# Mutating a minibinder against a serine acetyltransferase

The surface covered by this binder lies near the amino terminus of the target sequence, taken from the serine acetyltransferase of Kocuria turfanensis. Its helices present a largely hydrophobic face, bordered by charged side chains and by loops with exposed backbone groups. The binder lays three helices, within a chain of 93 residues, across this surface.

Target sequence: MYVMMLLYRAQHEFQTENSSRGCVAICQIMQNVLVYYPRHIELPFSTVVGVGLRLPHPKNITVNSSARIGTSCTIYHNVTIGALEGDANAAPTIQDDVIIGTGAVVLGPVTIGSGAQVGANAVVTRDVPAGATVIGTNHLLRK

Starting binder: SLRARLRKLFEEELEAHAGEIDEEEYEEFEIYLNFLINLVKQNPSFFSEEDFDIGIDFLEVMREQFEKIGREEVVKKLEEAIRVFKEVKRRLQ

Predicted structure:
């Protein structure tokens, strides 16, 4: 994950340089070809992502371009961080030190507070307070 | 400067990851560098002089960082990439 994040952030620094279009294009193309496409990762280069993002299983992760992800977050595989349809400004804000479990879906203009944990397969459409844990449903049908 | 900003970025990410870098990531980065070397050799006119200067700045900072980490094989590949960027830039003068 360290190398992926280095490349992700370096291309942002290239964008602040005039006439750096070749380096930006190459960095983005190579990261798409070598990292994103084979892993089914969508992390747009315009998405705001803090230092220290960890992807323990970097596979099948989709992040909306308007989302924000804070520092030291951990995102497991099969996670969707999406905007509500028809509202490009309605994307999640993930604060610092958040852990998002495998298969979780975070949708809309919600805030996931610092230190919160989103359990596996949870569907989150409401704010999660800092330090809180949201879990998936464990419901036993018929005894 | 660009190098100073890149150094700060790399140091912050290394600290945030507590020096934990998967072995698969090193292998993928070497493939990345081989692809970059070949692309520059095969398509030198795609890049402006500024692209080469920015690329060399990036590669030198990467080399410095992986040298600190102690990954000599990656450092050698980065040195090869830097030599290629400088040589291709010189030919386009």
């Amino acid at each position: 994950m360290y190398v992926m994040m280095l490349l992700y952030r370096a291309q942002h620094e290239f964008q602040t340089e005039n006439s750096s279009r070749g380096c930006v294009a190459i960095c983005q193309i190579m990261q798409n070809v070598l990292v994103y496409y084979p892993r089914h990762i969508e992390l747009p280069f315009s998405t705001v992502v803090g230092v220290g993002l960890r992807l323990p299983h970097p596979k099948n992760i989709t992040v909306n371009s308007s989302a924000r992800i804070g520092t030291s977050c951990t995102i497991y595989h099969n996670v969707t961080i999406g905007a509500l349809e028809g509202d490009a400004n309605a994307a999640p804000t993930i604060q610092d030190d958040v852990i998002i479990g495998t298969g979780a879906v975070v949708l809309g203009p919600v805030t996931i507070g610092s230190g919160a944990q989103v359990g596996a397969n949870a569907v989150v459409t409401r704010d999660v307070p800092a330090g809180a844990t949201v879990i998936g449903t464990n419901h036993l049908l018929r005894k | 400067s660009l190098r100073a900003r890149l150094r700060k970025l790399f140091e912050e990410e290394l600290e945030a990851h507590a020096g934990e870098i998967d072995e698969e990531e090193y292998e993928e980065f070497e493939i990345y560098l081989n692809f970059l070397i070949n692309l520059v050799k095969q398509n030198p006119s795609f890049f402006s002089e500024e692209d080469f200067d920015i690329g060399i700045d990036f590669l030198e900072v990467m080399r410095e960082q992986f040298e600190k980490i102690g990954r000599e094989e990656v450092v050698k590949k980065l040195e090869e990439a830097i030599r290629v960027f400088k040589e291709v830039k010189r030919r386009l003068q």

All structures and binding outcomes described here are computed predictions, not measurements. Each design adds one binder mutation to the reference, meaning the best design so far, which is initially the starting binder.

## Leu6Gln

Binder Leu6, in the first helix, rests against target Ala10, Glu13 and Phe14. The Leu6Gln variant is predicted to bind far less avidly than the reference. Glutamine finds no steady partner, probably because its polar amide suits this mostly nonpolar patch poorly.

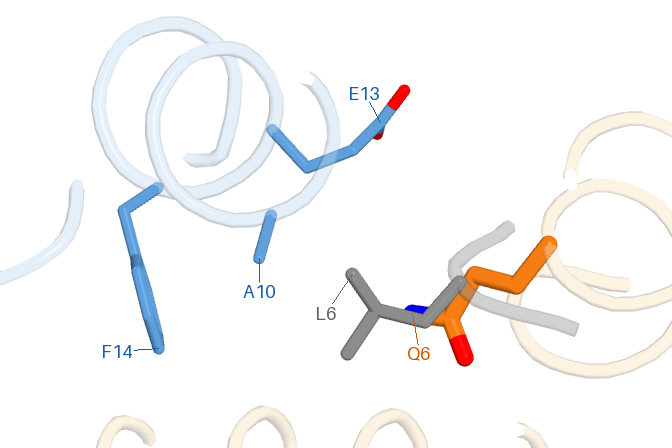
Leu6Gln beside target Ala10, Glu13 and Phe14, with the old side chain gray, the new one orange and target residues blue. Only one of the repeated predictions is pictured each time, with dashes for its possible hydrogen bonds; the discussion ignores those that don't recur across predictions.

## Leu6Ile

Isoleucine, an isomer of leucine, faces the same three target residues. Grafting Leu6Ile onto the reference loosens its modelled grip. Of the three, only Phe14 remains in contact with the new side chain. Hydrophobicity alone appears insufficient, and branching nearer the backbone may spoil the fit.

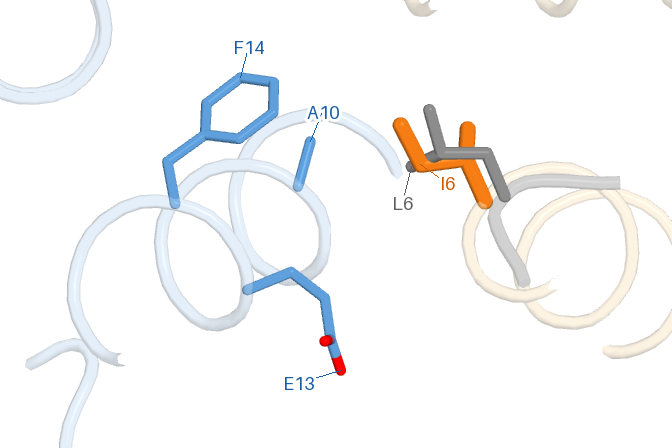
Leu6Ile with target Ala10, Glu13 and Phe14.

## Arg5Val

Binder Arg5 forms salt bridges with target Glu13 and Glu17 and a hydrogen bond with Thr16. Arg5Val seems to diminish predicted affinity. Valine still touches target Glu13 but cannot make any of these polar interactions, which likely accounts for the decline.

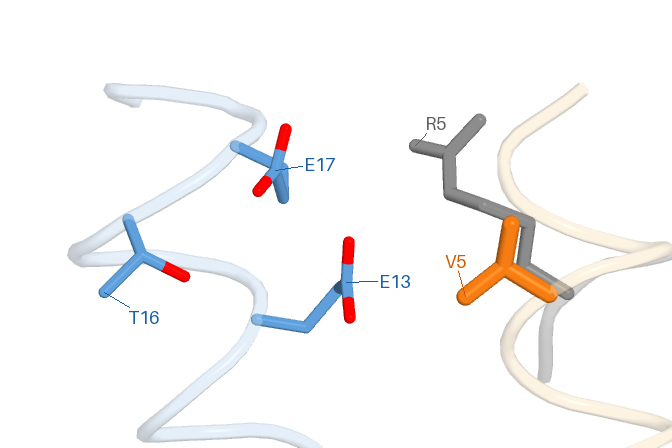
Arg5Val with target Glu13, Thr16 and Glu17.

## Arg5Ile

Isoleucine offers a larger nonpolar replacement for the arginine that bridges the two target glutamates. The Arg5Ile variant is expected to bind less avidly than the reference. Like valine, it merely leans on target Glu13, suggesting that this acidic patch rewards reach and positive charge.

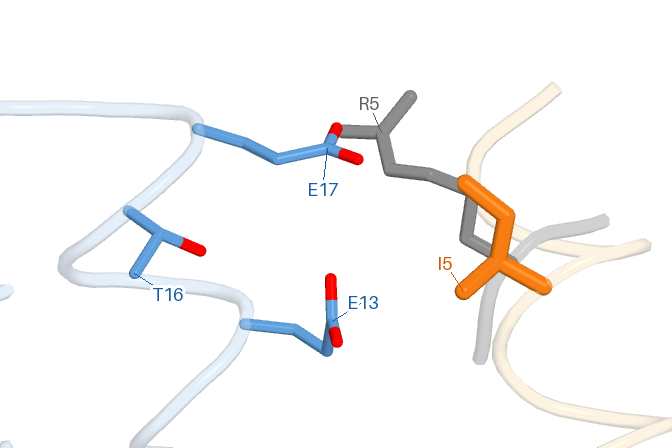
Arg5Ile with target Glu13, Thr16 and Glu17.

## Glu13Asn

Binder Glu13 lies among target Tyr2, Leu6 and Val51, pairs with Arg9 and hydrogen-bonds to the Gly52 backbone. Introducing Glu13Asn greatly loosens the reference's predicted grip. No reliable bound arrangement emerges, so the new contacts are unknown. A shorter, neutral side chain presumably cannot link the target's arginine and loop as glutamate does.

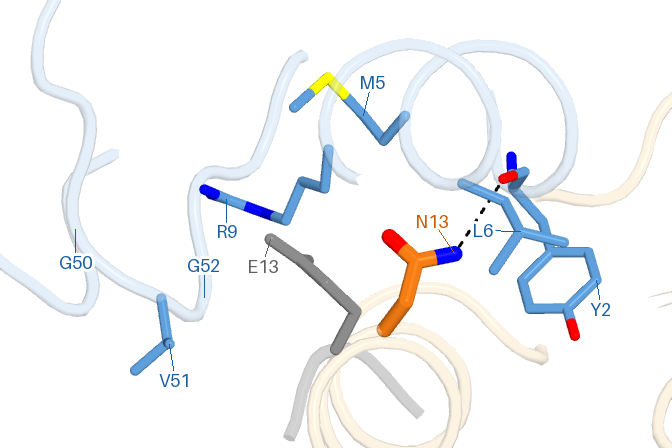
Glu13Asn amid target residues including Tyr2, Leu6, Arg9, Val51 and Gly52.

## Tyr32Phe

Binder Tyr32, in the second helix, meets target Leu7, Met30 and Leu34. Tyr32Phe, which removes the ring's hydroxyl, seems to enhance predicted affinity. The ring now lies against target Ile26, Cys27 and Met30, and binder Phe10 gains contact with target Ala10. A plausible reason is that phenylalanine settles into this hydrophobic surface without the cost of burying a polar group. This design becomes the reference.

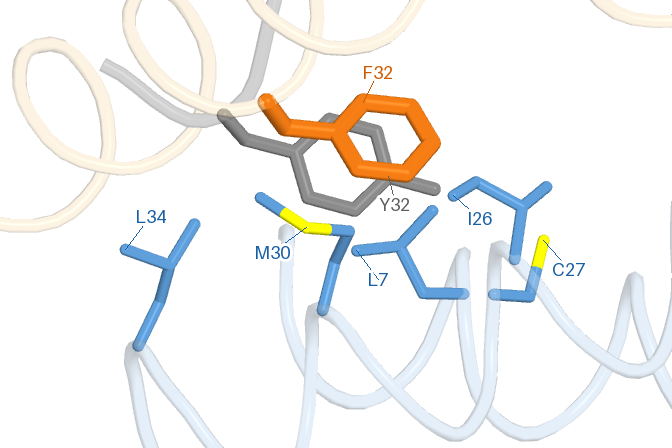
Tyr32Phe with target Leu7, Ile26, Cys27, Met30 and Leu34.

## Phe47Trp

Phe47, in a binder loop, covers target Gly22 and Ile26. The Phe47Trp variant is predicted to bind less avidly than the new reference. Tryptophan touches target Cys23 and Ile26, while binder Phe32 parts from target Cys27. The bulkier ring may disturb the neighboring packing.

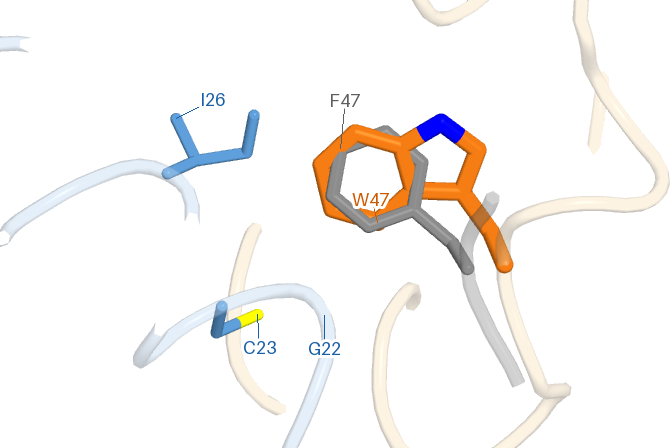
Phe47Trp with target Gly22, Cys23 and Ile26.

## Phe10Ile

Binder Phe10 spans target Leu6 and Ala10. Grafting Phe10Ile onto the reference weakens its computed hold. Isoleucine retains target Leu6 but misses Ala10, suggesting that it takes the broad aromatic ring to cover both.

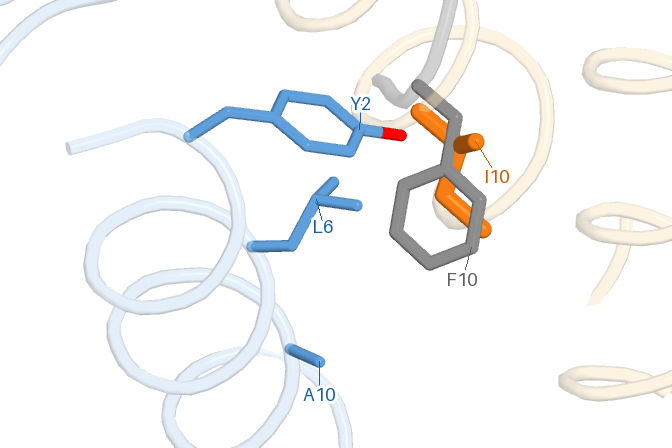
Phe10Ile with target Tyr2, Leu6 and Ala10.

## Glu13Asp

Binder Glu13 now touches target Met5 as well as Tyr2, Leu6, Arg9, Val51 and Gly52. Glu13Asp, shorter by one methylene, sharply diminishes predicted affinity. Aspartate preserves the salt bridge to target Arg9 and the hydrogen bond to Gly52, yet nestles only against Tyr2. Charge is apparently not enough: glutamate's extra carbon seems to let it pack closely while making these bonds.

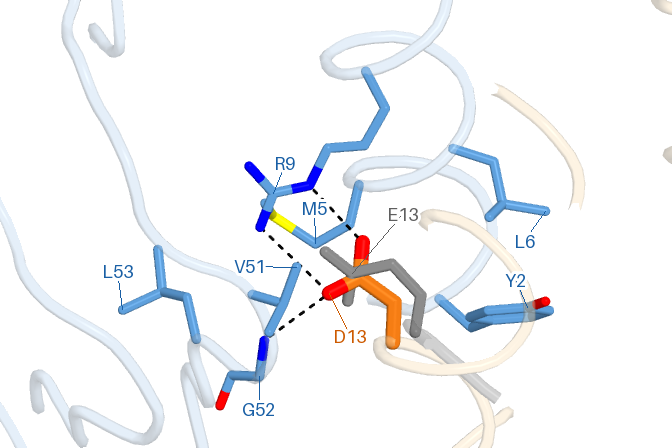
Glu13Asp amid target residues including Tyr2, Met5, Leu6, Arg9, Val51 and Gly52.

## Asp51Glu

Binder Asp51, in the third helix, touches target Ser20 and hydrogen-bonds to the backbone of Gly22 and Cys23, at the start of a target helix. The Asp51Glu variant is expected to bind more avidly than the reference. Glutamate bonds instead to the backbone of target Arg21 and Gly22 and lies along Ser19, Ser20 and Cys23.

The first turn of a helix exposes backbone NH groups that attract carboxylates, and the longer side chain may cap them more comfortably. The gain comes even though binder Phe32 loses target Ile26 and Cys27, so those particular contacts seem dispensable. This design, carrying Tyr32Phe and Asp51Glu, becomes the reference.

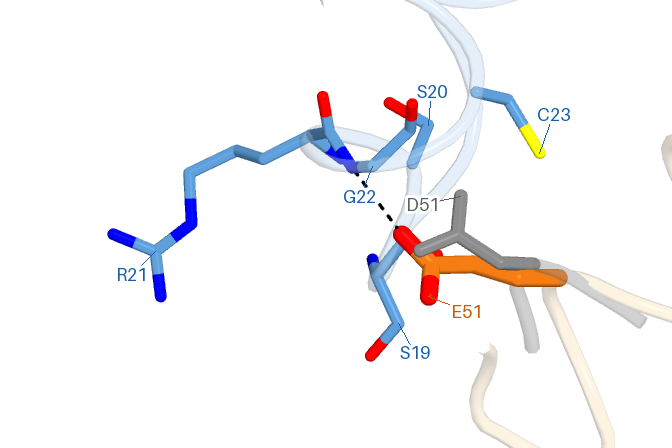
Asp51Glu with target Ser19, Ser20, Arg21, Gly22 and Cys23.

## Phe10Asp

Binder Phe10 still sits against target Leu6 and Ala10. Adding Phe10Asp to the reference greatly loosens its modelled grip, and the binder can no longer be placed with confidence. Aspartate probably combines a loss of coverage, as seen with isoleucine, with the penalty of burying a charge.

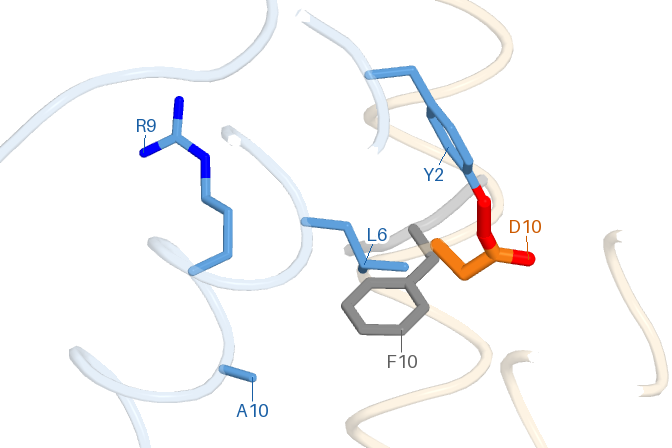
Phe10Asp with target Tyr2, Leu6, Arg9 and Ala10.

## Glu13Met

Binder Glu13 continues to link target Arg9 and Gly52 from within its hydrophobic surroundings. Glu13Met, which substitutes a long, uncharged side chain, severely diminishes predicted affinity. There is no dependable complex to inspect. Together with the asparagine and aspartate variants, the result suggests that this position needs both length and a carboxylate.

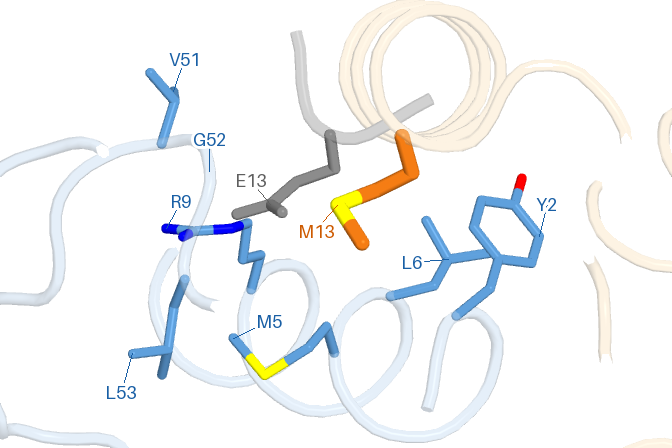
Glu13Met amid target residues including Tyr2, Met5, Leu6, Arg9, Val51 and Gly52.

## Leu6Tyr

In the current reference, binder Leu6 contacts target Ala10 and Glu13. The Leu6Tyr variant is predicted to bind far less avidly, and its placement on the target is uncertain. Tyrosine may be too large for a site that also disfavors glutamine's polarity and isoleucine's shape.

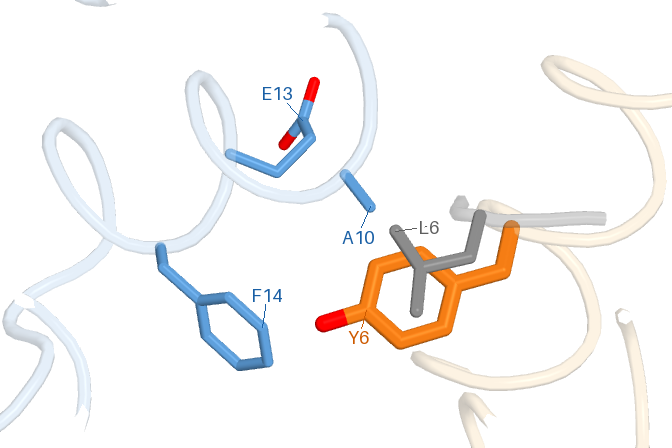
Leu6Tyr with target Ala10, Glu13 and Phe14.

## Gln65Ala

Binder Gln65, in the third helix, hydrogen-bonds to target Tyr2. Grafting Gln65Ala onto the reference greatly weakens its computed grip, leaving no trustworthy bound structure. Alanine cannot make this side-chain bond, but that alone hardly explains so large an effect.

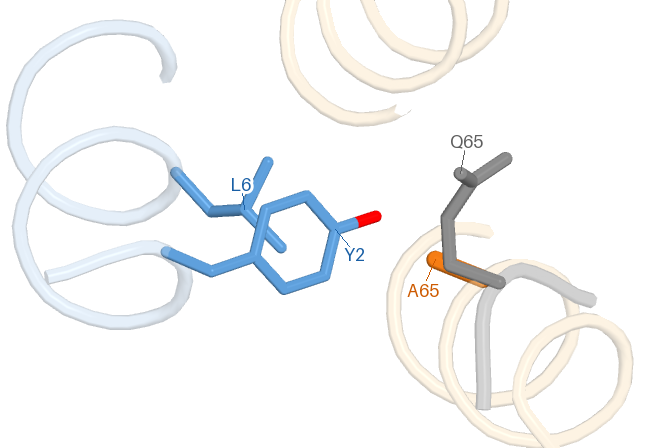
Gln65Ala with target Tyr2 and Leu6.

## Glu51Arg

Binder Glu51 caps the backbone of target Arg21 and Gly22 and touches Ser19, Ser20 and Cys23. Glu51Arg seems to diminish predicted affinity steeply. Arginine keeps target Cys23 and bonds to the Ser19 backbone, but the cap is gone, and binder Phe47 loses target Gly22 and Cys23. Unlike either acidic residue, a positive side chain is probably ill matched to the start of a helix.

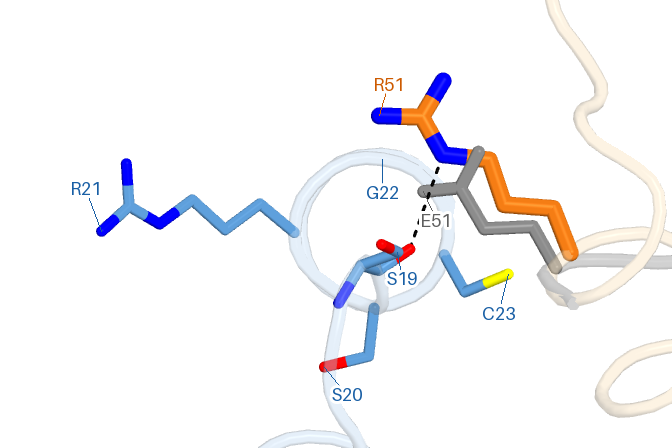
Glu51Arg with target Ser19, Ser20, Arg21, Gly22 and Cys23.

## Phe66Ile

Binder Phe66, in the third helix, only grazes target Val3. The Phe66Ile variant is expected to bind about as well as the reference, which is retained. Isoleucine makes no lasting target contact, consistent with a peripheral position. The hydrogen bond from binder Gln65 to target Tyr2 also disappears, a further sign that its loss does not by itself explain Gln65Ala.

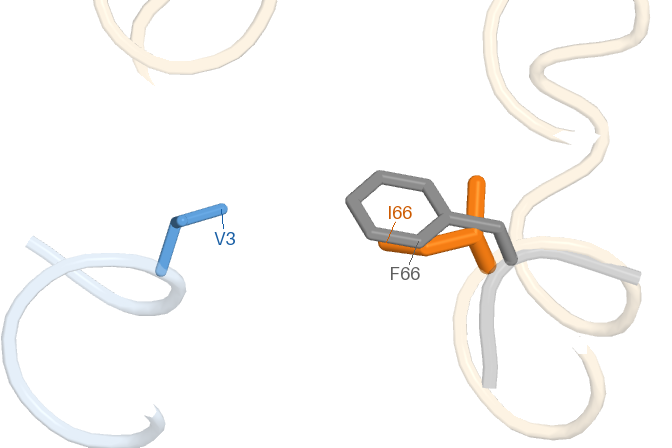
Phe66Ile with target Val3.

## The binder with Tyr32Phe and Asp51Glu

The best design overall carries Tyr32Phe and Asp51Glu. With these two conservative mutations it is predicted to bind far better than the starting binder, and its interface is modelled with confidence.

Final binder: SLRARLRKLFEEELEAHAGEIDEEEYEEFEIFLNFLINLVKQNPSFFSEEEFDIGIDFLEVMREQFEKIGREEVVKKLEEAIRVFKEVKRRLQ

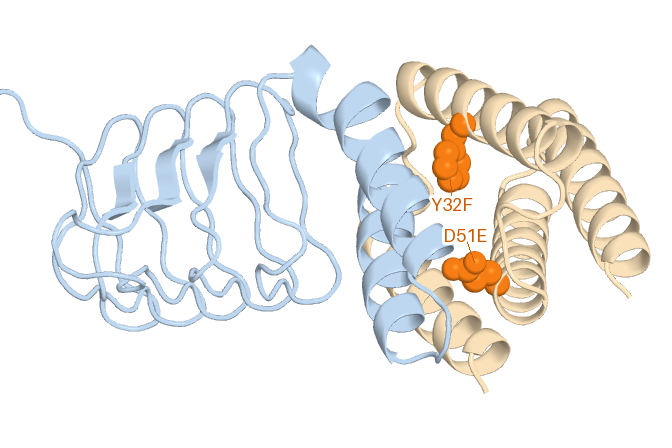
The final complex, with the target pale blue, the binder pale orange and the side chains from Tyr32Phe and Asp51Glu as orange spheres.

## What this target wants from a binder

The predictions favor closely fitted hydrophobic side chains over the target's helices: leucine at binder position 6 and phenylalanine at 10, 32 and 47. Binder Phe35, Ile54 and Phe58 extend this surface, although no mutation tests them.

Around that core, they favor long side chains of the matching charge. Binder Arg5 meets target Glu13 and Glu17, binder Glu13 joins target Arg9 to the Gly52 backbone, and binder Glu51 caps the target helix beginning at Arg21. Glutamine is preferred to alanine at binder position 65 for reasons that remain unclear, whereas position 66 tolerates isoleucine.

The predictions disfavor polar or reshaped side chains at binder positions 6 and 10, extra bulk at 47, nonpolar replacements at 5, shortening or neutralizing the glutamate at 13, and reversing the charge at 51.